Substitutions in an antibody Fv directed at a MazG domain protein

The target is a metagenomic protein containing the putative catalytic core domain of the NTP pyrophosphohydrolase MazG. The site is a helical surface on which many charged and polar side chains lie among a few nonpolar ones.

Target sequence: MEIGRIVVPEFEALVQRERVEQDDKWGVQNHTPYKWMTILTEELGELAQTILDLTKEADGSNRLTMVTESELIHVASVCKAMWESGKRQGWL

The binder is an antibody Fv, with this starting sequence: VH: EVKLEESGGGLVQPGGSMKLSCVASGFPSKVGQVNWVRQSPEKGLDWVAEILSGPTSTVTHYAESVKGRFTISRDDSKNSVYLQMNNLRPEDTGIYYCTPIQNNNWYWGQGTLVTVSA VL: DVVMTQTPLSLPVSLGDQASISCRSSQSVVYSKGVTYLHWFLQKPGQSPKLLIYKASNRASGVPERFSGSGSGTDFTLKISRVEAEDLGVYFCSQTLGLVPTFGGGTKLEIK

The predicted pose of the binder on its target:
Amino acid sequence: MEIGRIVVPEFEALVQRERVEQDDKWGVQNHTPYKWMTILTEELGELAQTILDLTKEADGSNRLTMVTESELIHVASVCKAMWESGKRQGWL
Amino acid sequence: EVKLEESGGGLVQPGGSMKLSCVASGFPSKVGQVNWVRQSPEKGLDWVAEILSGPTSTVTHYAESVKGRFTISRDDSKNSVYLQMNNLRPEDTGIYYCTPIQNNNWYWGQGTLVTVSA
Amino acid sequence: DVVMTQTPLSLPVSLGDQASISCRSSQSVVYSKGVTYLHWFLQKPGQSPKLLIYKASNRASGVPERFSGSGSGTDFTLKISRVEAEDLGVYFCSQTLGLVPTFGGGTKLEIK
Repeated sequence: MEIGRIVVPEFEALVQRERVEQDDKWGVQNHTPYKWMTILTEELGELAQTILDLTKEADGSNRLTMVTESELIHVASVCKAMWESGKRQGWL
Repeated sequence: EVKLEESGGGLVQPGGSMKLSCVASGFPSKVGQVNWVRQSPEKGLDWVAEILSGPTSTVTHYAESVKGRFTISRDDSKNSVYLQMNNLRPEDTGIYYCTPIQNNNWYWGQGTLVTVSA
Repeated sequence: DVVMTQTPLSLPVSLGDQASISCRSSQSVVYSKGVTYLHWFLQKPGQSPKLLIYKASNRASGVPERFSGSGSGTDFTLKISRVEAEDLGVYFCSQTLGLVPTFGGGTKLEIK
């Protein structure tokens, strides 16, 4: 058994699931690179806030790990949406 | 109006193969997320596989119990999703549902029965 | 995987009664910003499951107001304020936060 090496497809699936949900809800989003950077910066800030809130669960819950993973997935999803948007619009 | 129809189920011997089909129509937009979920009296509802399709990539993943034996795929020209099942075992017996998810709606077809028995 | 535990397994009621069904997850199913990936389904006899409540408390289209979902973290409740004959069947909870979606074992709502 390889320690920790078999979970690679899980990240791709979670990112793609988020992308599918976003497109279902908002449709195809075409923004300028500047608008995408603004969106990405917001998501990075949310990830940073989640990390800063580590170890403060009053009930002793371990759910902080899943919350951190969720914010990472959001950041990666914005990067993927920006890539797709740039390819459609021709600036990538 | 959303319509889902699964087909391809039946009786098969252990070690055999079977291909399930799901035809989906009437969705407001192209369906990007489709699962297969099965139901048996012994195990209840049991997720099997997922296909996630976007404009630049398609990702699949599988329950550990079926990994390497089952393959989910799609053909958009036919509005269809498939589940190829190989090396079937008695514990794979159940009703198989095609379950698209779109905009907080989790749709279920009527199901197709797969029976794996000697 | 996240284990979903439902209680009771069987819930006998008279028509017009209030019913309450519990679902507990082995881990929190709350996503970032408080979004809860916990859902309820009803499977009527001889039918496939149908979505009843999504994201803990939102009624699916066409679901009567007598159905309500509540809870947070790991403990969730489905309530039916006045049971009608069309409400009979098996209720399932499910989580979709993890990579592997999982389901509760079901609660059968039946007439006394």

The prefixes H: and L: mark the binder's heavy and light chains, and residues without a prefix belong to the target. Numbering runs sequentially along each chain and follows no antibody scheme. All structures and changes in binding are computed predictions, unconfirmed by measurement. Each variant is made from, and compared with, the current lead, which at first is the starting design.

1. H:G32W places tryptophan in CDR-H1, where the glycine only grazes Val20. Swapping it in is predicted to leave a weaker binder, and glycine is kept. The variant has no reliably modelled pose, so the cause is uncertain, but there may be little room here for a side chain.

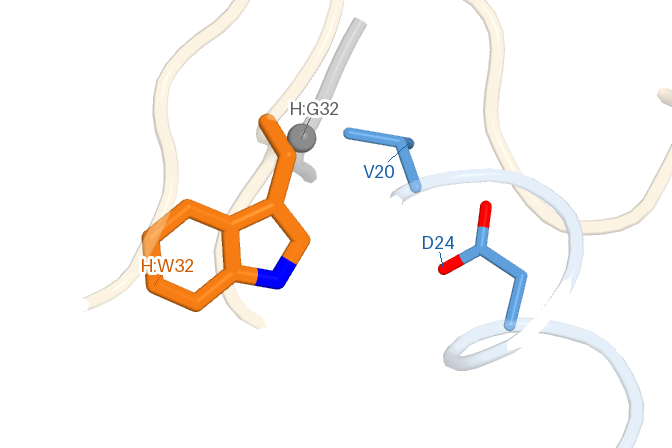
H:G32W beside Val20 and Asp24, with the old side chain in gray, the new one in orange and target residues in blue. Here and below, any dashes link polar atoms that lie close in one sampled model; only those that persist from model to model count as bonds in the text.

2. H:L52W enlarges a CDR-H2 leucine that rests against Ala13, Gln16 and Arg17. The predicted effect on binding is strongly detrimental, and the lead is unchanged. No dependable pose emerges. The leucine probably fits this patch of helix in a way that the broad, rigid indole ring cannot.

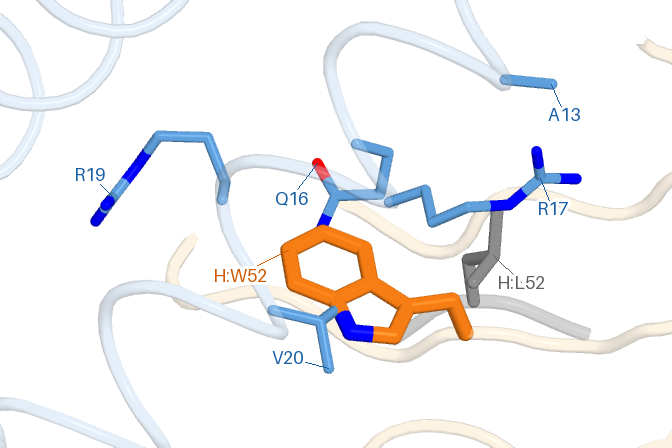
H:L52W laid onto the lead's pose, with Ala13, Gln16, Arg17, Arg19 and Val20.

3. H:L52P puts proline in place of the same leucine, next to Ala13, Gln16 and Arg17. It is expected to yield a far looser binder and is set aside. The complex cannot be modelled with confidence. Proline lacks leucine's reach and restricts the backbone, so it may both remove packing and distort the loop.

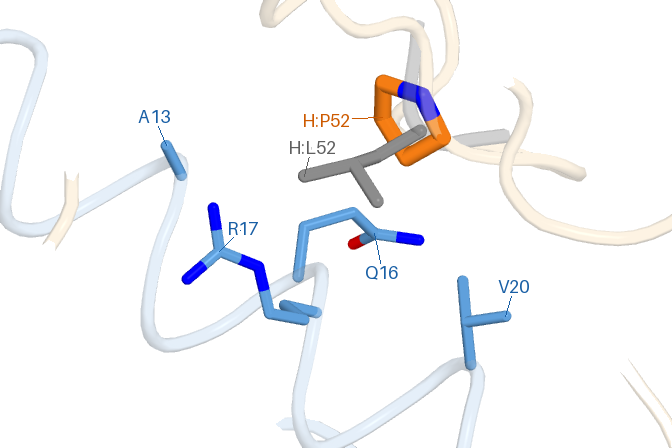
H:L52P laid onto the lead's pose, with Ala13, Gln16, Arg17 and Val20.

4. H:T56S removes a methyl group from a CDR-H2 threonine that lies against Glu84 and hydrogen-bonds to it. The variant is about equal to the current lead in predicted binding, so threonine stays. Serine gives up the packing but keeps the hydrogen bond, which suggests that the methyl group contributes little.

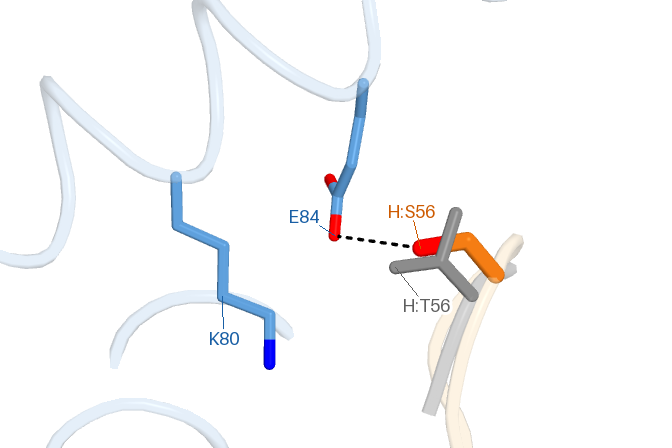
H:T56S with Lys80 and Glu84.

5. H:L52G removes the side chain that meets Ala13, Gln16 and Arg17. Owing to this substitution, the modelled complex weakens greatly, and leucine is retained. There is no trustworthy pose to inspect. Taken together, tryptophan, proline and glycine suggest that the position needs a side chain of about leucine's size and shape.

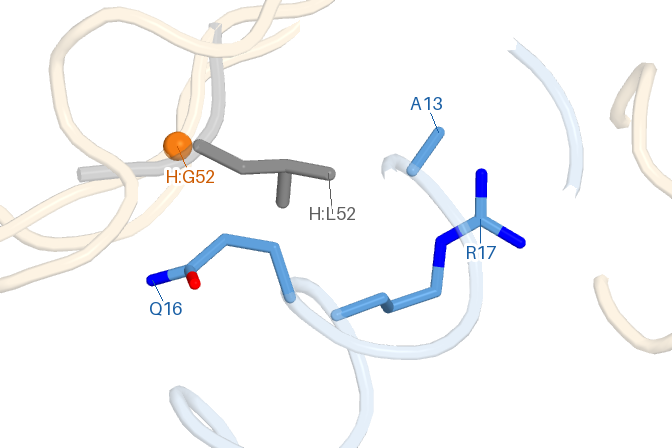
H:L52G laid onto the lead's pose, with Ala13, Gln16 and Arg17.

6. H:S53G trims the neighbouring serine, which has only marginal contact with Gln16 and Val20. Swapping in glycine is predicted to leave a weaker binder, so serine stays. The variant's pose is uncertain, and such faint contacts hardly explain the loss. Glycine may make CDR-H2 too flexible to hold its binding shape.

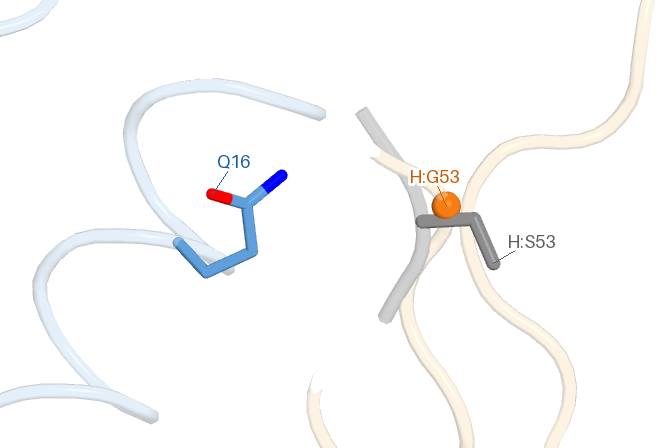
H:S53G laid onto the lead's pose, with Gln16.

7. H:G54N adds an amide side chain to CDR-H2, where the glycine just brushes Gln16. The computed effect on binding is favorable, and the variant becomes the current lead. H:Asn54 hydrogen-bonds to Gln16, Asp23 and Glu84. An amide can both donate and accept hydrogen bonds, and the gain probably comes from reaching polar groups that glycine could not engage.

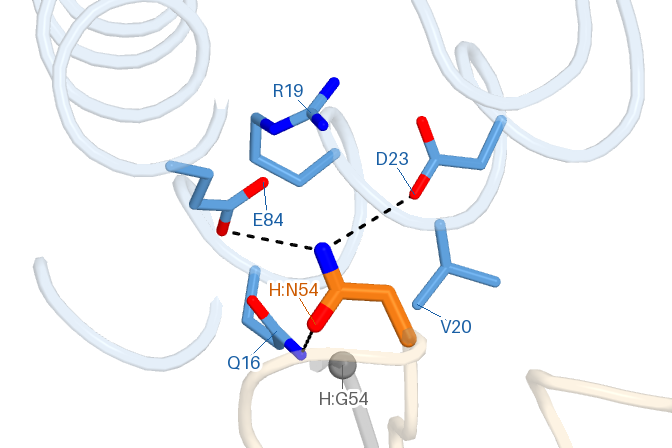
H:G54N with Gln16, Arg19, Val20, Asp23 and Glu84.

8. H:N103K introduces a positive charge in CDR-H3, where the asparagine lies against Asp24. It yields a binder predicted to be roughly equivalent to the current lead and is not adopted. The new contact with Asp24 is a backbone hydrogen bond. No salt bridge forms, which may be why the complementary charge adds nothing evident.

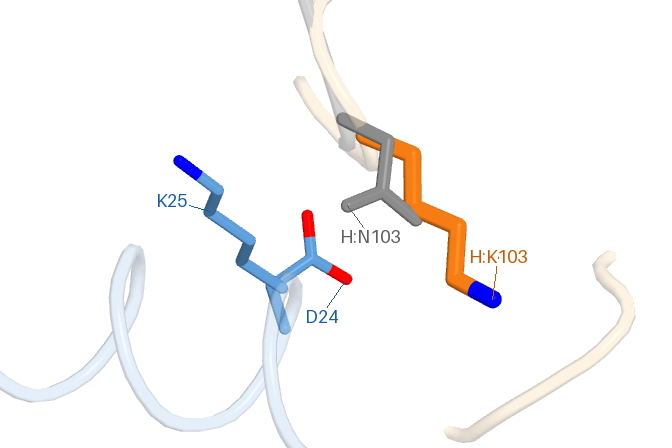
H:N103K with Asp24 and Lys25.

9. H:G32T places a small, branched side chain at the CDR-H1 glycine that grazes Val20. The variant is a weaker predicted binder than the current lead and is dropped. Threonine does pack against Val20, but H:Asn54 loses its hydrogen bond to Asp23. Since tryptophan also fares worse, added bulk here may disturb the seating of the neighbouring loop.

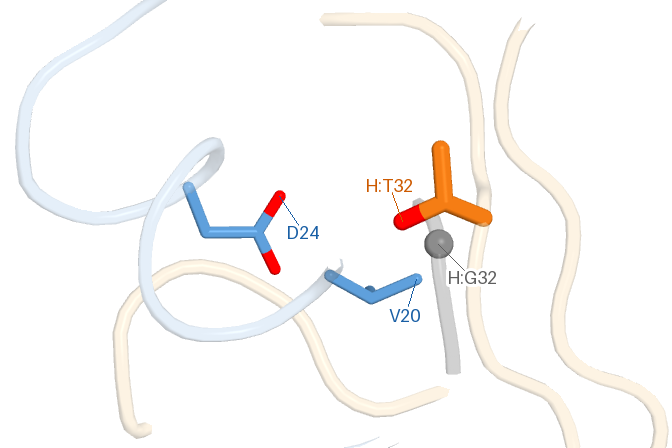
H:G32T with Val20 and Asp24.

10. H:V59Q replaces a CDR-H2 valine in contact with Glu12, Ala13 and Gln16. With this substitution the complex is predicted to weaken, so valine stays. Glutamine keeps only the contact with Gln16. Packing is also lost between H:Leu52 and Ala13, L:Gln27 and Met66, and L:Leu99 and Leu14. The longer, polar side chain seems to shift the fit of both chains.

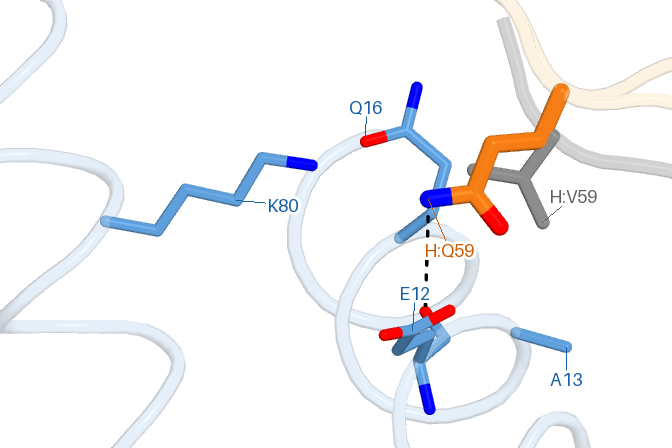
H:V59Q with Glu12, Ala13, Gln16 and Lys80.

11. L:Y31D replaces a CDR-L1 tyrosine that lies across Ser70, Glu71 and His74 and hydrogen-bonds to the last two. Swapping in aspartate is predicted to give a stronger binder, which becomes the current lead. The aspartate scarcely reaches Ser70 and His74. However, L:Ser32 gains packing against Val67 and a backbone hydrogen bond with Ser70, while L:Lys33 gains a salt bridge to Glu71 and loses packing against Glu46. The benefit may come from how the loop settles in this particular design, more than from aspartate itself.

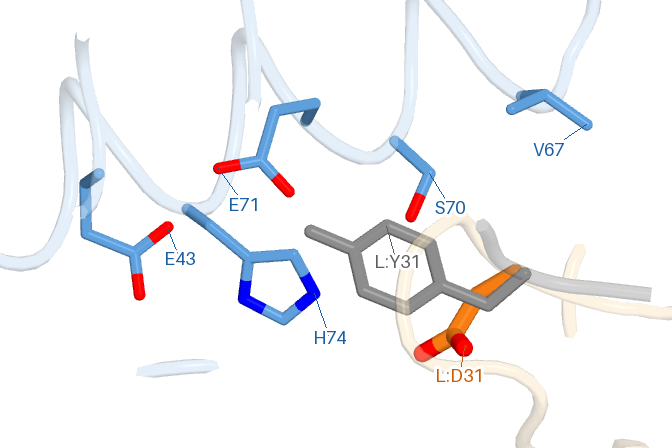
L:Y31D with Glu43, Val67, Ser70, Glu71 and His74.

12. H:T58R puts arginine at a CDR-H2 threonine that only skims Gln16. The predicted effect on binding is severely detrimental, and threonine is kept. No reliable pose is available, and the old contact does not explain so large a loss. A long, charged side chain might disrupt the segment that presents H:Ser57 and H:Val59 to the target.

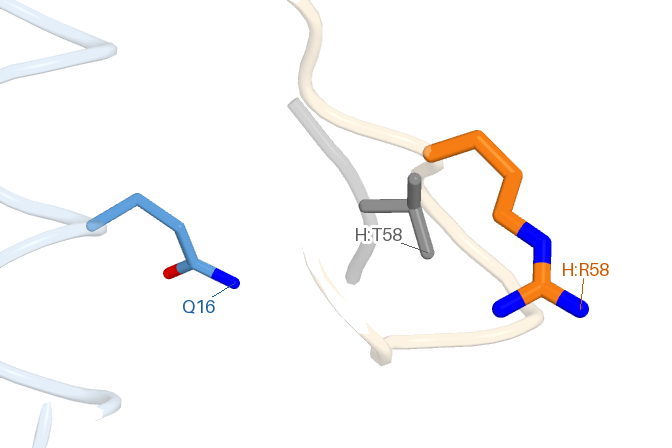
H:T58R laid onto the lead's pose, with Gln16.

13. L:S28R puts arginine at a CDR-L1 serine in faint contact with Met66. It is expected to yield a binder on a par with the current lead, so serine stays. Arginine makes the same faint contact, and L:Ser32 loses its packing against Val67. The position probably lies at the rim of the interface, where a long side chain can extend into solvent.

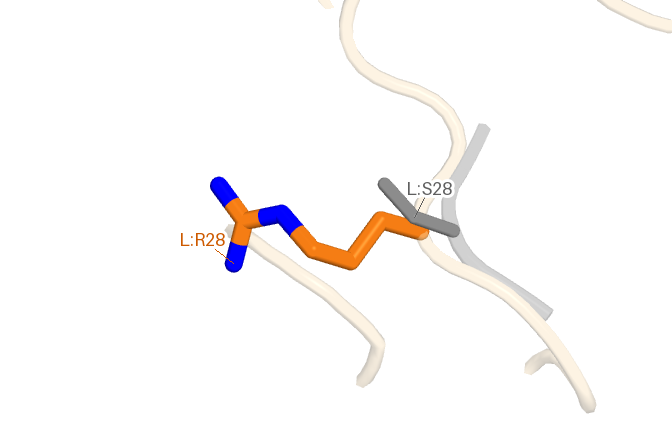
L:S28R, with no target residue close enough to be drawn.

14. H:P55E replaces a CDR-H2 proline that, in the current lead, only brushes Asp23. The variant is a stronger predicted binder and takes over as the lead. H:Glu55 forms a salt bridge with Arg88. This charge pair is the likely source of the gain, although releasing proline's backbone constraint could also contribute.

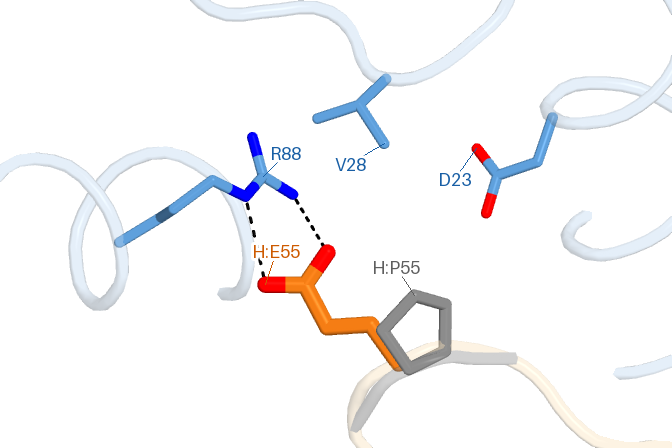
H:P55E with Asp23, Val28 and Arg88.

15. L:D31Y restores tyrosine in place of the aspartate that lightly touches Ser70 and His74. The modelled complex stays about as strong as before, and aspartate is retained. Tyrosine packs against both residues and hydrogen-bonds to His74 and the Ser70 backbone, while L:Lys33 loses its salt bridge to Glu71 and its packing against His74. These changes appear to offset each other. The earlier advantage of aspartate is not evident now that H:Glu55 is present, so it may depend on context.

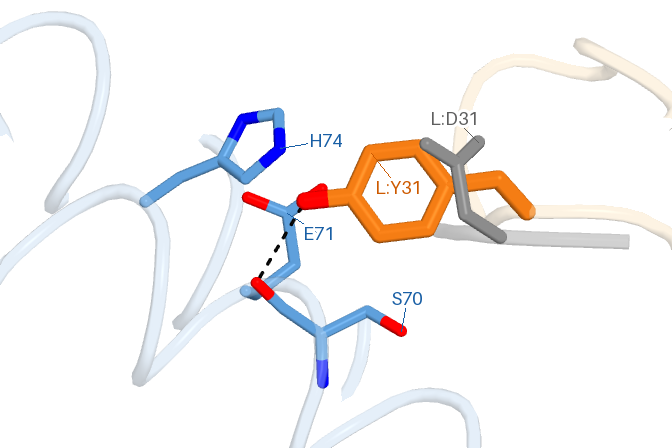
L:D31Y with Ser70, Glu71 and His74.

16. H:E50M exchanges a CDR-H2 glutamate, salt-bridged to Arg17, for uncharged methionine. The swap is predicted to leave a stronger binder, and it is carried forward. Methionine has no persistent contact with the target, but Arg17 gains backbone hydrogen bonds with L:Thr96 and L:Leu97 while losing one with L:Leu99. Packing against Ala13 passes from H:His61 to L:Leu99. Removing the glutamate plausibly frees Arg17 to settle against the CDR-L3 backbone, and may also spare the cost of burying a carboxylate.

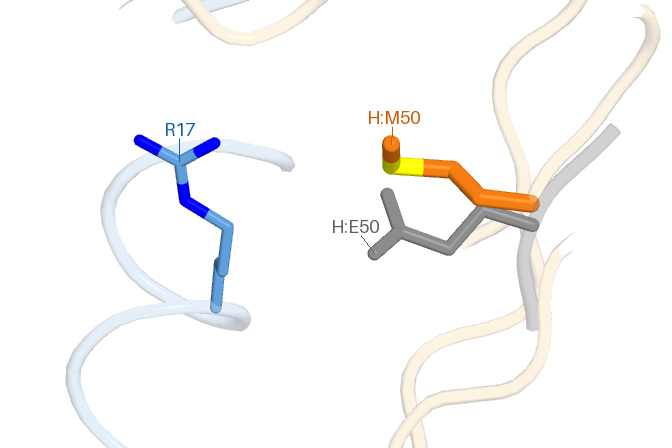
H:E50M with Arg17.

17. L:P101Y replaces a CDR-L3 proline that makes no lasting contact with the target. The computed effect on binding is essentially neutral, so proline stays. Tyrosine hydrogen-bonds to Arg17. That arginine is already well supplied with backbone partners, and another bond may add little.

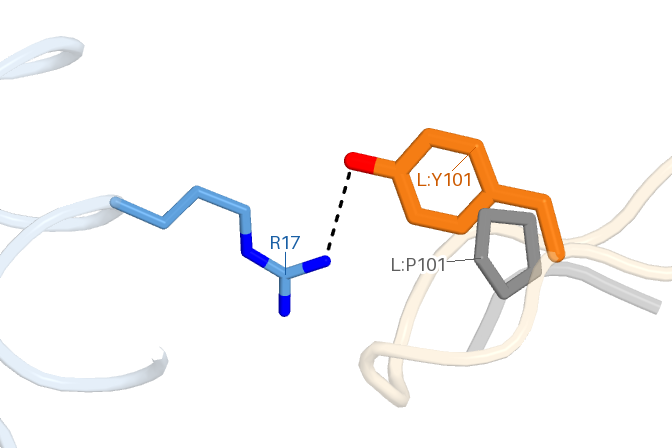
L:P101Y with Arg17.

18. L:D31Q substitutes a longer, neutral amide for the aspartate that grazes Ser70 and His74. It yields a binder predicted to match the current lead and is not adopted. Glutamine rests against His74 and hydrogen-bonds to it, but L:Lys33 loses its salt bridge to Glu71. As with tyrosine, direct contact from this position seems to be traded against the neighbouring charge pair.

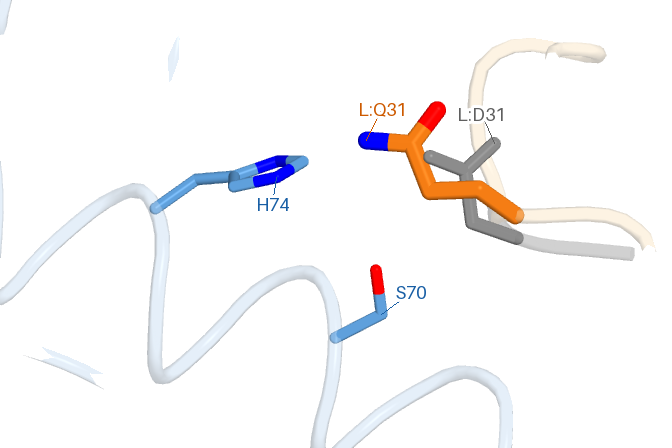
L:D31Q with Ser70 and His74.

The best design overall is variant 16, which carries H:E50M, H:G54N, H:P55E and L:Y31D. It is predicted to bind far better than the starting design, and its interface is modelled with confidence.

Final sequence: VH: EVKLEESGGGLVQPGGSMKLSCVASGFPSKVGQVNWVRQSPEKGLDWVAMILSNETSTVTHYAESVKGRFTISRDDSKNSVYLQMNNLRPEDTGIYYCTPIQNNNWYWGQGTLVTVSA VL: DVVMTQTPLSLPVSLGDQASISCRSSQSVVDSKGVTYLHWFLQKPGQSPKLLIYKASNRASGVPERFSGSGSGTDFTLKISRVEAEDLGVYFCSQTLGLVPTFGGGTKLEIK

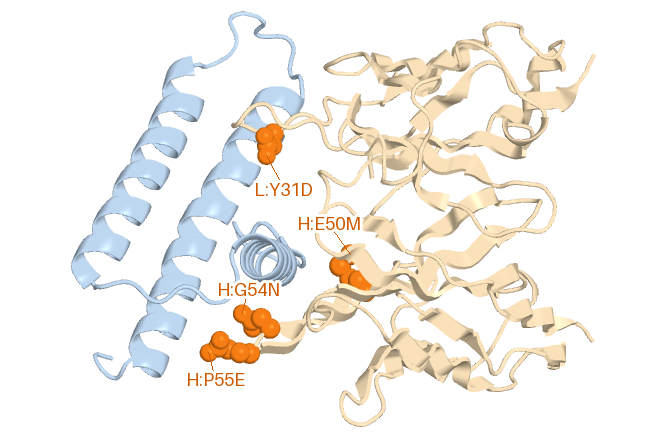
The whole final complex, with the target in pale blue, the binder in pale orange and the side chains that differ from the start as orange spheres.

Against this target, the predictions favor a CDR-H2 that combines compact nonpolar packing with well-placed polar groups. H:Leu52 and H:Val59 supply aliphatic side chains against the helix around Ala13 and Gln16. Between them, the amide of H:Asn54 bonds to Gln16 and Glu84, and the acidic H:Glu55 pairs with Arg88. The small hydroxyl residues H:Thr56 and H:Ser57 bond to Lys80. H:Thr56 also bonds to Glu84, a role that serine fills about as well.

Around Arg17, the predictions favor hydrogen bonds from the backbone of L:Thr96, L:Leu97 and L:Gly98, with the uncharged H:Met50 preferred to a salt-bridging glutamate. In the same light-chain loop, L:Leu97 covers Met66, and L:Leu99 covers Glu10, Ala13 and Leu14. In CDR-L1, the positive L:Lys33 meets Glu43, Glu46 and Glu71, while in CDR-H3, H:Gln102 and H:Asn103 lie against Asp24. The two light-chain leucines and L:Lys33 are never varied, so their importance is inferred from contacts alone. In the later designs, L:Asp31 can give way to tyrosine or glutamine with little predicted change.

The predictions disfavor added bulk at H:Gly32, a large change of size or shape at H:Leu52, glycine at H:Ser53, arginine at H:Thr58 and glutamine at H:Val59. Several of these positions hardly contact the target, so a faint contact does not mean that a residue is free to change. A new contact is best judged together with what the neighbouring residues gain or lose.